# Design review: an antibody Fv against a Levilactobacillus HTH cro/C1-type protein

The starting Fv covered a largely helical surface of the target, an HTH cro/C1-type domain-containing protein from Levilactobacillus. Aromatic and aliphatic side chains formed one part of that surface, and a cluster of arginines formed another.

Target sequence: MANISFDDFLNDRLNDPQERKLFEEANVKFEVGYQLYQARQKANLSRQQLAQKVGLSANDIGQIERGEEVPLKTLQQVANGLDLKLTWNLESIIS

Starting Fv: VH: QVQLVQSGAEVKKPGASVKVSCKASGYTFTNGPMHWVRQAPGQGLEYMGWIDPEDGDTNYAQKFQGRVTMTRDTSISTVYMEVRRLRSDDTAVYYCATGRYLPLVWGQGTLVTVSS VL: DIVMTQSPSSLSASVGDRVTITCRASQNVSSLLHWYQHEPGKAPKLLIYAASNLAGGVTSRFSGSGSGTDFTLTISTLQPEDFATYYCLQYSPSLSTFGGGTKVDIK

Co-folded model of the target and the binder:
């Protein structure tokens, strides 16, 4: 393999994609940030280019992708700029 | 294999500057931040700050504000960490580490000795 | 910067002992608290991530618990290879901080 996927990189020391997924599910802001990072990379946009497209700063994009707390409206703006629809599901945690 | 290789040991005098390099391989360099951590002899681990290789954004621990500068060169997948106005208590092993959610893969460490 | 207060700073124990180390954060860090083992001359090794999850390849003698501000690392049956210094790390996308460390020495 000439290139390592982001999933492979994240799991080198954790060694288990399921452990990584459980960590991300427990930390919703990290999961959303990671998905937006991946979408921006697939769109071949720099953080500055995406920021200009959605009326934010490159710093804002970086904060979101790193999982810092940001308003939900801001997440929606970024997702829209990537031609994504941000949706939520609320699931019962009663088992 | 994800690997971080740091520059070699340095001996400096008080008041000088040191610049440690950290070359990344085996992954997409811009996927997550590069952390810097140091340990002085007989002391605990001390988090210094991070640089995001994607855009060069940084954040430094309060203790290092104004004395530390982190930069990167994406063409060679390398991060640099510079400490200015060195003091004897800056003698430490300096580590780079990468990981989106925590310092996960660590470099081998760089001993910086500051002596008069 | 978030302050992590780790206790004890050192302890002496015998092989087979149960060891408990604590960290307290100056503010709520949710479950974003990791535990590292550090031996002189080596890079730190991740033991527990997100408060209670055992890292891959780490013996089940190690366990973690807690959330918010109070966290505990437990070694159920201390082994000779466990004599090291242990650190908690609170992770934040903005800035992380280590606890002061706990040196576990042979009694």

Structures and binding outcomes alike were computed, and nothing was measured. H: and L: mark the binder's heavy and light chains, each numbered sequentially; unprefixed residues belong to the target. Each candidate was built on the incumbent, the best design so far, and its mutations were kept only if it did better.

## 1. H:N31V, H:D57A, L:S31N and L:A50G

Under these mutations, interaction with the target was predicted to be favoured, and the candidate became the incumbent. In CDR-H1, H:Asn31 had touched only Tyr37, whereas nonpolar valine also reached Phe6 and Tyr34. L:Asn31 added a hydrogen bond to Asn27, H:Ala57 gave up a salt bridge to Arg66, and L:Gly50, like alanine, grazed Phe23. No single mutation could be credited.

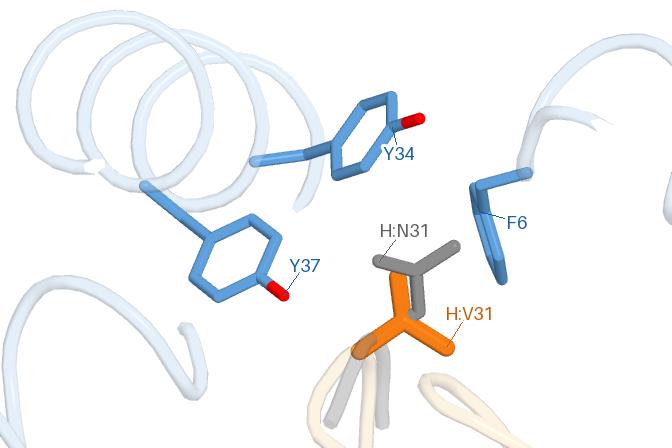
H:N31V beside Phe6, Tyr34 and Tyr37, with the old side chain gray, the new one orange and target residues blue. Only one of the repeated predictions is pictured each time, with dashes for its possible hydrogen bonds; a bond that most other predictions lack is treated as absent in the text.

## 2. L:S30G and L:N53Y

Here L:S30G and L:N53Y raised predicted binding, and both were kept. L:Asn53 in CDR-L2 had met only Glu19; the tyrosine ring also covered Leu22 and Phe23, plausibly burying more nonpolar surface. Neither L:Ser30 nor L:Gly30 made lasting contact. Elsewhere, H:Tyr101 gained a hydrogen bond to Glu24.

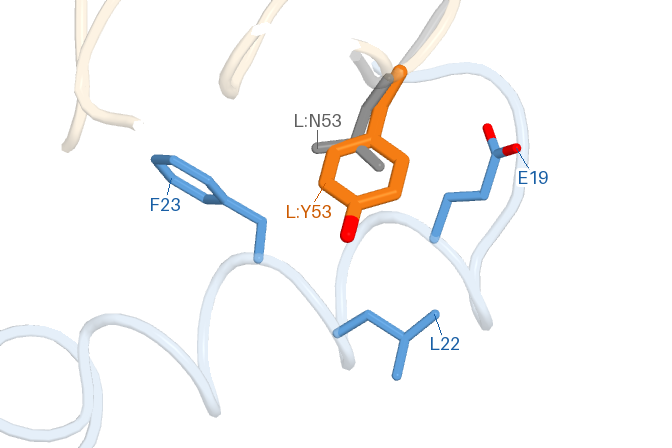
L:N53Y with Glu19, Leu22 and Phe23.

## 3. L:N31W

Following L:N31W, the Fv was expected to bind more weakly. In CDR-L1, asparagine had rested against Phe23 and hydrogen-bonded to Asn27. Tryptophan exchanged both for contact with Ala26, suggesting that a compact polar group suited this spot better than a large ring.

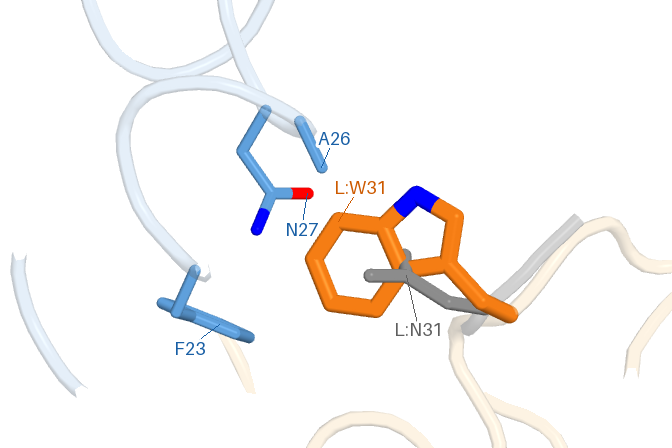
L:N31W with Phe23, Ala26 and Asn27.

## 4. H:G26R, H:E54G, L:L32F and L:Y53S

Under this variant, the modelled interaction was strongly disfavoured. H:Arg26 lost glycine's backbone hydrogen bond to Ile4, H:Gly54 lost glutamate's salt bridge to Arg40 and hydrogen bond to Gln41, and L:Ser53 abandoned the tyrosine's contacts. L:Phe32 kept leucine's partners, so the other mutations were likelier culprits.

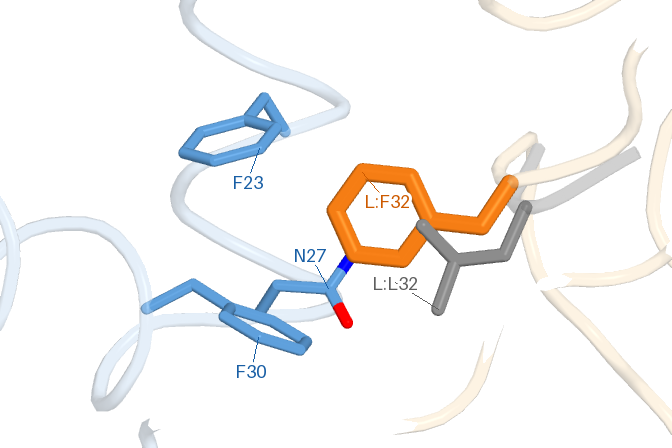
L:L32F with Phe23, Asn27 and Phe30, the old binder laid onto the new pose.

## 5. H:Y101P and L:Y49S

Here the pair lowered computed binding. H:Tyr101 in CDR-H3 had touched Phe6, Leu10, Phe23, Glu24 and Phe30; proline retained only Phe30. Framework L:Tyr49 had lain against Leu14, Arg20 and Phe23 and hydrogen-bonded to the Arg20 backbone, while serine held none of these. Removing both rings probably left the hydrophobic face poorly covered.

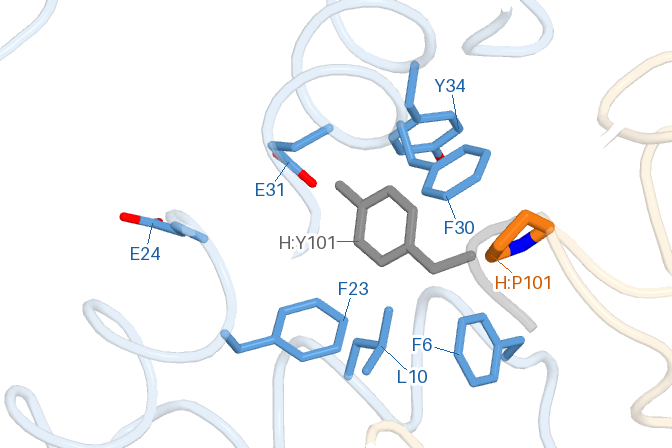
H:Y101P with Phe6, Leu10, Phe23, Glu24 and Phe30.

## 6. L:G50R

Following L:G50R, predicted binding was much weaker. Glycine had sat at the edge of Phe23, and arginine only brushed Ala26 and Asn27. Hydrogen bonds from H:Gly26 to Ile4 and H:Tyr101 to Glu24 disappeared, suggesting that a long, charged side chain here disturbed the wider fit.

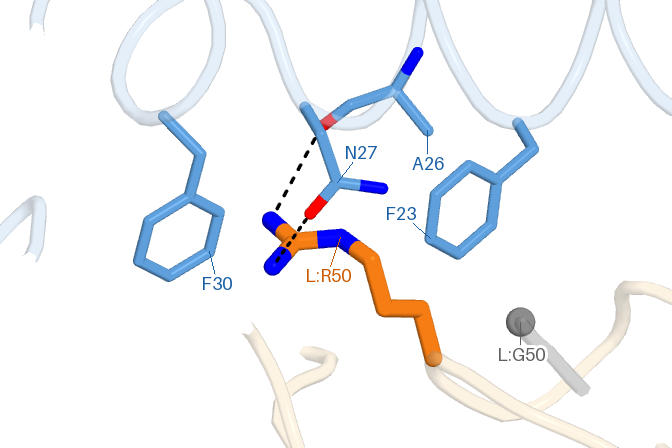
L:G50R with Phe23, Ala26, Asn27 and Phe30.

## 7. L:Y53E

Under L:Y53E, interaction was predicted to be disfavoured. Glutamate surrendered the ring's packing against Glu19, Leu22 and Phe23 and put a negative charge near Glu19. Lost coverage and repulsion probably both contributed.

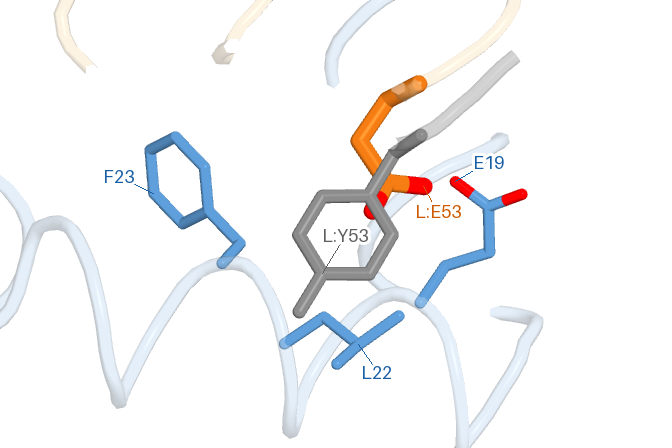
L:Y53E with Glu19, Leu22 and Phe23.

## 8. H:V31F, H:Y101D, L:Y49L and L:Y53V

Here the mutations lowered modelled binding. H:Asp101 kept only Phe30, while L:Leu49 and L:Val53 each kept only Phe23. H:Phe31 touched Tyr34 and Tyr37 but left Phe6, and the pose shifted. The smaller side chains apparently could not match the tyrosines' reach, though no effect was isolated.

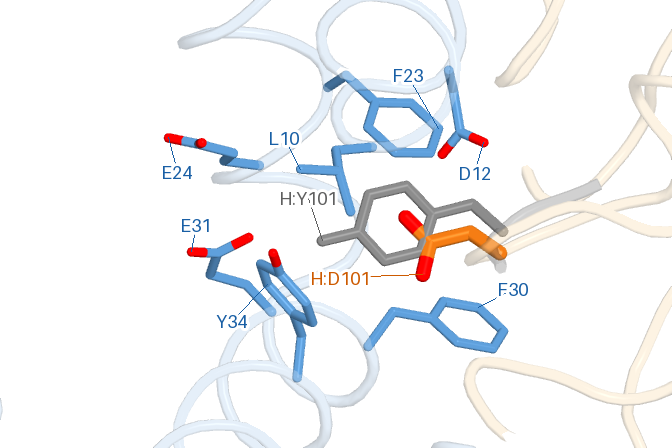
H:Y101D with Leu10, Phe23, Glu24 and Phe30.

## 9. H:V31N and H:L104I

Following H:V31N and H:L104I, the Fv was expected to bind more weakly. The restored asparagine kept Phe6 but lost Tyr37. In CDR-H3, isoleucine kept Phe9 and Arg13 but lost Leu14, perhaps because it branches closer to the backbone than leucine. Either loss could have mattered.

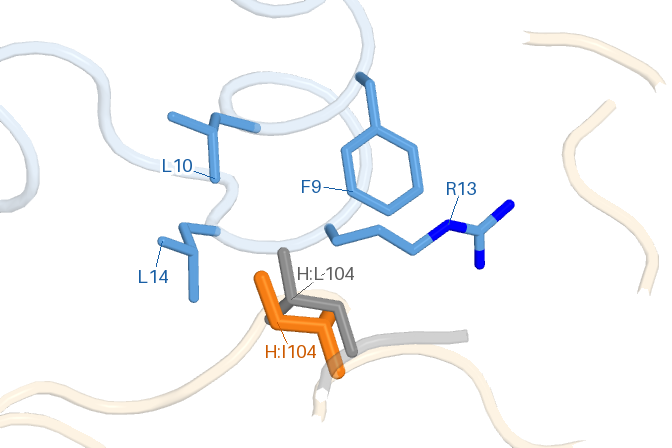
H:L104I with Phe9, Leu10, Arg13 and Leu14.

## 10. L:Y49H

Under L:Y49H, the computed interaction was disfavoured. Histidine lost Leu14, Phe23 and both the packing and backbone hydrogen bond at Arg20, merely grazing Phe9 in a shifted pose. Tyrosine's length and hydroxyl therefore seemed to matter beyond aromaticity alone.

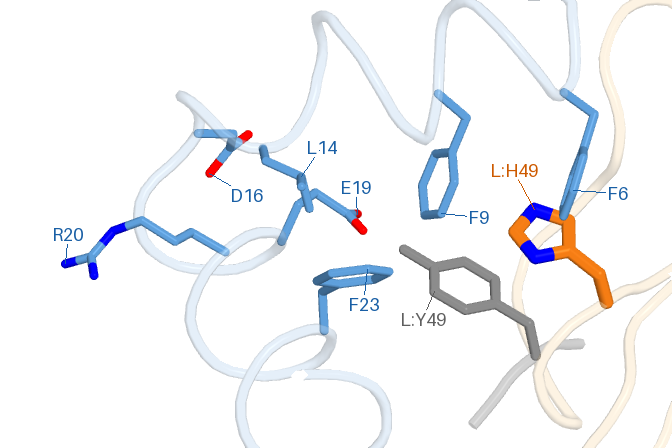
L:Y49H with Phe9, Leu14, Arg20 and Phe23.

## 11. H:R100L and L:Y53D

Here the pair sharply lowered predicted binding. H:Arg100 in CDR-H3 had lain against Phe6 and Tyr34 and hydrogen-bonded to the Glu65 backbone; leucine, which cannot donate that bond, kept only Tyr34. L:Asp53 lost the tyrosine's contacts. The Fv adopted a different pose, making individual effects hard to separate.

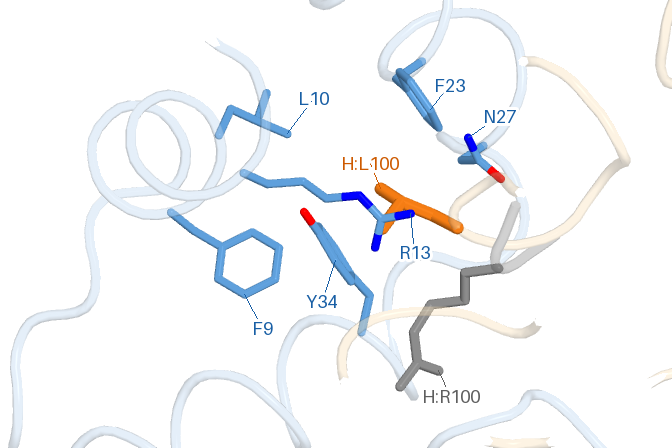
H:R100L with Phe9, Leu10, Phe23 and Tyr34, the old binder laid onto the new pose.

## 12. H:Y27E, H:D55E, H:Y101F and L:G56S

Following these mutations, modelled binding was weaker. H:Phe101 stayed among hydrophobic residues but, lacking a hydroxyl, lost the hydrogen bond to Glu24. H:Glu27 touched Met1 where tyrosine had skimmed Asn3 and Ile4, and the neighbouring backbone bond to Ile4 vanished. H:Glu55 added a salt bridge to Arg66 and L:Ser56 added packing on Arg13 and Asn15, evidently without compensating.

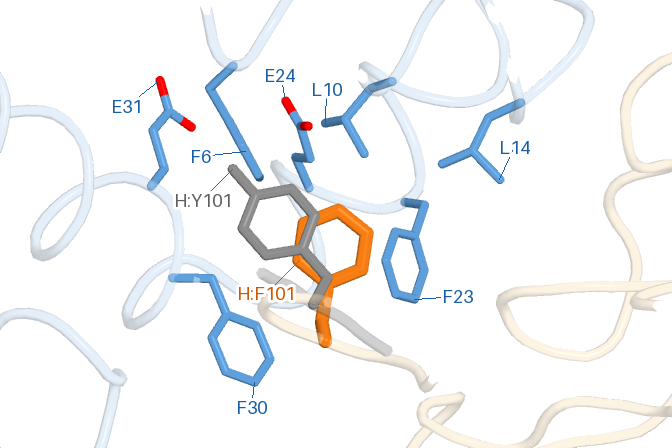
H:Y101F with Leu10, Leu14, Phe23, Glu24 and Phe30.

## 13. H:T28Y and H:D52Q

Under this pair, interaction was predicted to be strongly disfavoured. H:Tyr28 settled against Asn3, Ile4 and Ser5, where threonine had made only glancing contact. In CDR-H2, neutral H:Gln52 forfeited aspartate's salt bridges to Arg47 and Arg66, the likelier cause, although it was not tested alone.

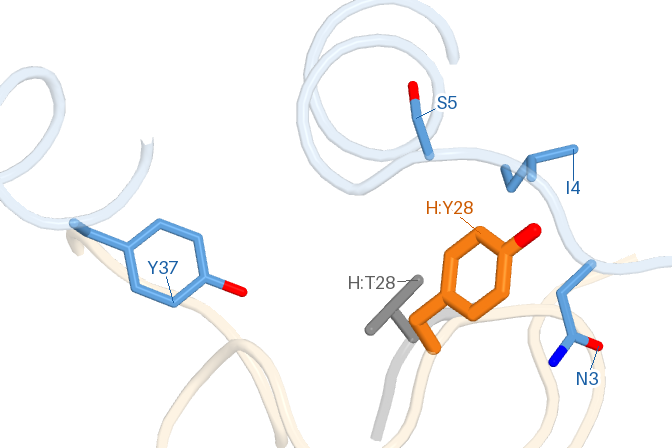
H:T28Y with Asn3, Ile4, Ser5 and Tyr37.

## 14. L:G56L

Here L:G56L kept computed binding about steady, and the incumbent stayed. Leucine preserved glycine's backbone hydrogen bond to Arg13 and added packing against Asp12, Arg13 and Asn15. This polar edge presumably offered little reward for a hydrophobic side chain.

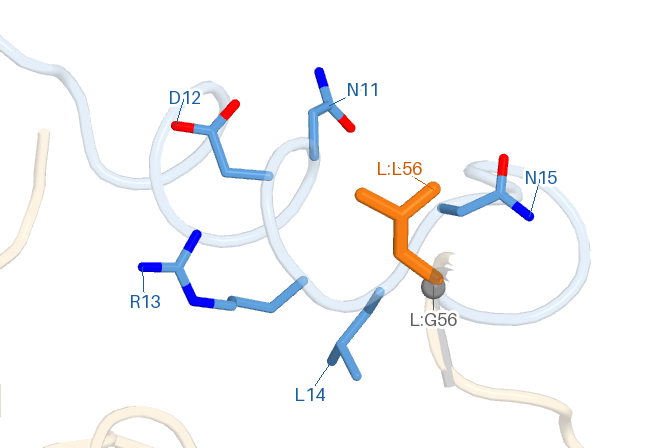
L:G56L with Asp12, Arg13 and Asn15.

## 15. H:P103L

Following H:P103L, the Fv was predicted to bind more strongly, and the candidate became the incumbent. Neither residue made lasting target contact, so the effect looked indirect, perhaps through freeing the CDR-H3 backbone. H:Arg100 traded its Glu65 bond for a salt bridge to Asp7, H:Tyr27 reached Phe6, and H:Pro33 reached Arg66.

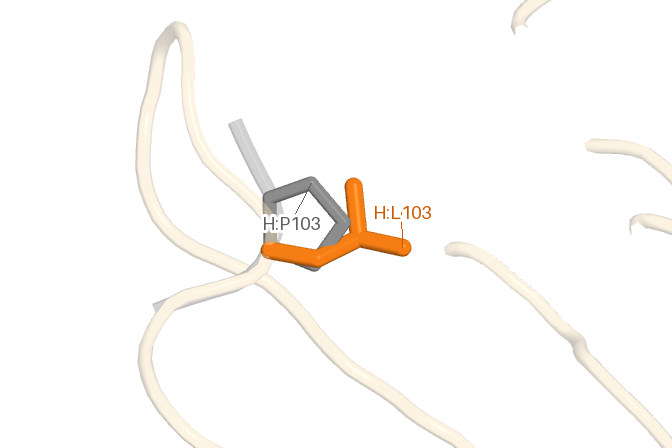
H:P103L, with no target residue close enough to be drawn.

## 16. H:G99K and H:Y101W

Under these CDR-H3 mutations, the modelled interaction was heavily disfavoured. H:Gly99 had skirted Phe6 and Leu10, whereas lysine found no stable partner. H:Trp101 kept Leu10 and Phe23 but lost Phe30 and tyrosine's hydrogen bonds to Arg20 and Glu24. The pose shifted, possibly to accommodate the extra bulk.

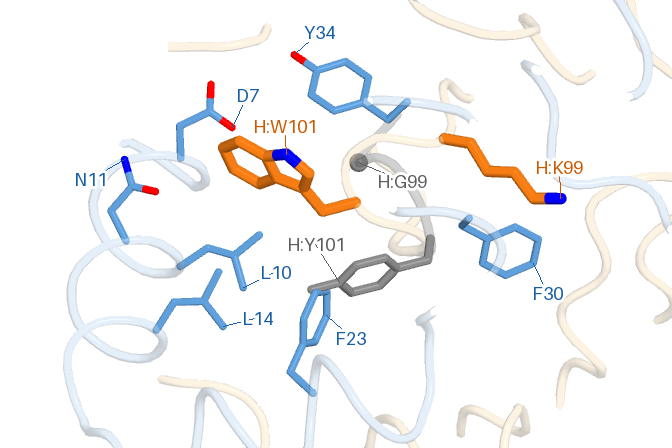
H:Y101W and H:G99K with Asp7, Leu10, Phe23 and Phe30.

## 17. H:Y101L, L:L32I, L:G56N and L:P93L

Here the mutations lowered predicted binding. H:Leu101 gained Asn27 but lost Leu10 and both hydrogen bonds. L:Ile32 lost Phe23 and Phe30, and L:Leu93 in CDR-L3 lost Phe30 and Gly67. L:Asn56 added a hydrogen bond to the Asp12 backbone, apparently too little to offset thinner coverage of the phenylalanines.

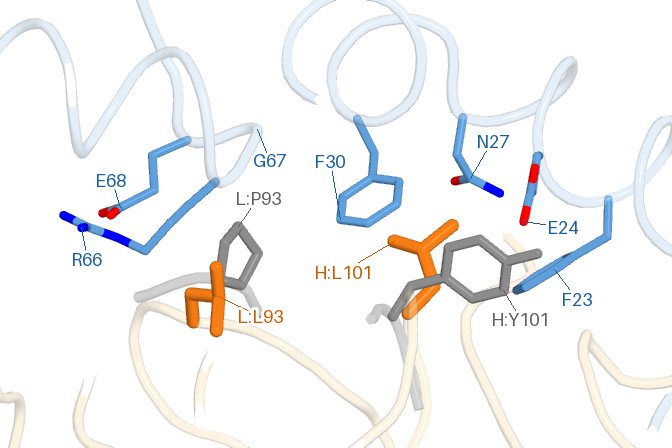
H:Y101L and L:P93L with Phe23, Glu24, Phe30, Arg66 and Glu68.

## 18. H:Y27Q, L:H34V, L:Y53L and L:P93R

Following these mutations, binding was expected to be far weaker. H:Gln27 lost Asn3 and Phe6, L:Val34 lost Phe23, and L:Leu53 exchanged Glu19 and Phe23 for Leu22. L:Arg93 kept none of proline's contacts with Phe30, Arg66, Gly67 and Glu68. With the pose also shifting, blame could not be apportioned.

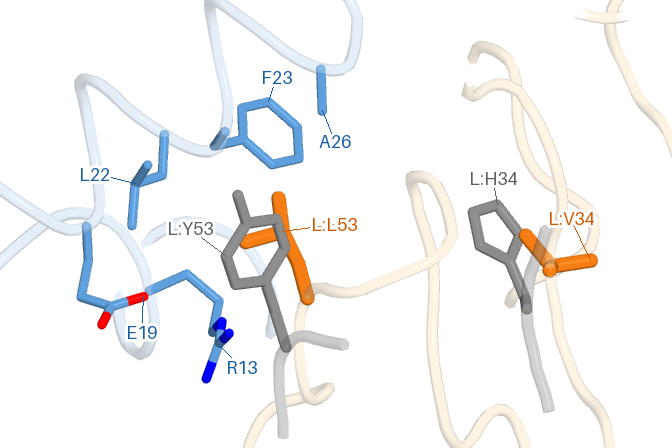
L:Y53L and L:H34V with Glu19, Leu22 and Phe23.

## What the predictions favoured

Candidate 15 was the best design, with a confidently modelled interface and far better predicted binding than the start. It carried H:N31V, H:D57A, H:P103L, L:S30G, L:S31N, L:A50G and L:N53Y.

Final Fv: VH: QVQLVQSGAEVKKPGASVKVSCKASGYTFTVGPMHWVRQAPGQGLEYMGWIDPEDGATNYAQKFQGRVTMTRDTSISTVYMEVRRLRSDDTAVYYCATGRYLLLVWGQGTLVTVSS VL: DIVMTQSPSSLSASVGDRVTITCRASQNVGNLLHWYQHEPGKAPKLLIYGASYLAGGVTSRFSGSGSGTDFTLTISTLQPEDFATYYCLQYSPSLSTFGGGTKVDIK

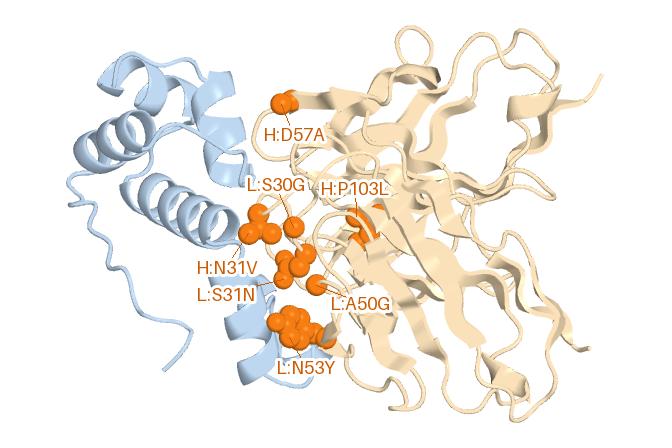
The whole final complex, with the target pale blue, the binder pale orange and side chains that differ from the start as orange spheres.

The predictions favoured broad coverage of the hydrophobic face around Leu10, Leu14, Phe23 and Phe30, with tyrosines at L:49, L:53 and H:101. Single mutations supported the first two; H:Tyr101 was only ever replaced alongside other residues. H:Val31, H:Leu104, L:Leu32 and L:Pro93 supplied the surrounding nonpolar packing.

Arg40, Arg47 and Arg66 were matched by acids at H:52, H:54 and H:55, while H:Arg100 paired with Asp7, Glu24 and Glu31. At the margins, the models favoured asparagine at L:31 and keeping the backbone bond from H:Gly26 to Ile4. Behind the interface, they preferred leucine to proline at H:103.

They disfavoured a large side chain at L:31 or L:50, an acid at L:53 near Glu19, and combinations that removed the interface tyrosines or the acid at H:52 or H:54. Extra hydrophobic contact at L:56 brought no predicted gain.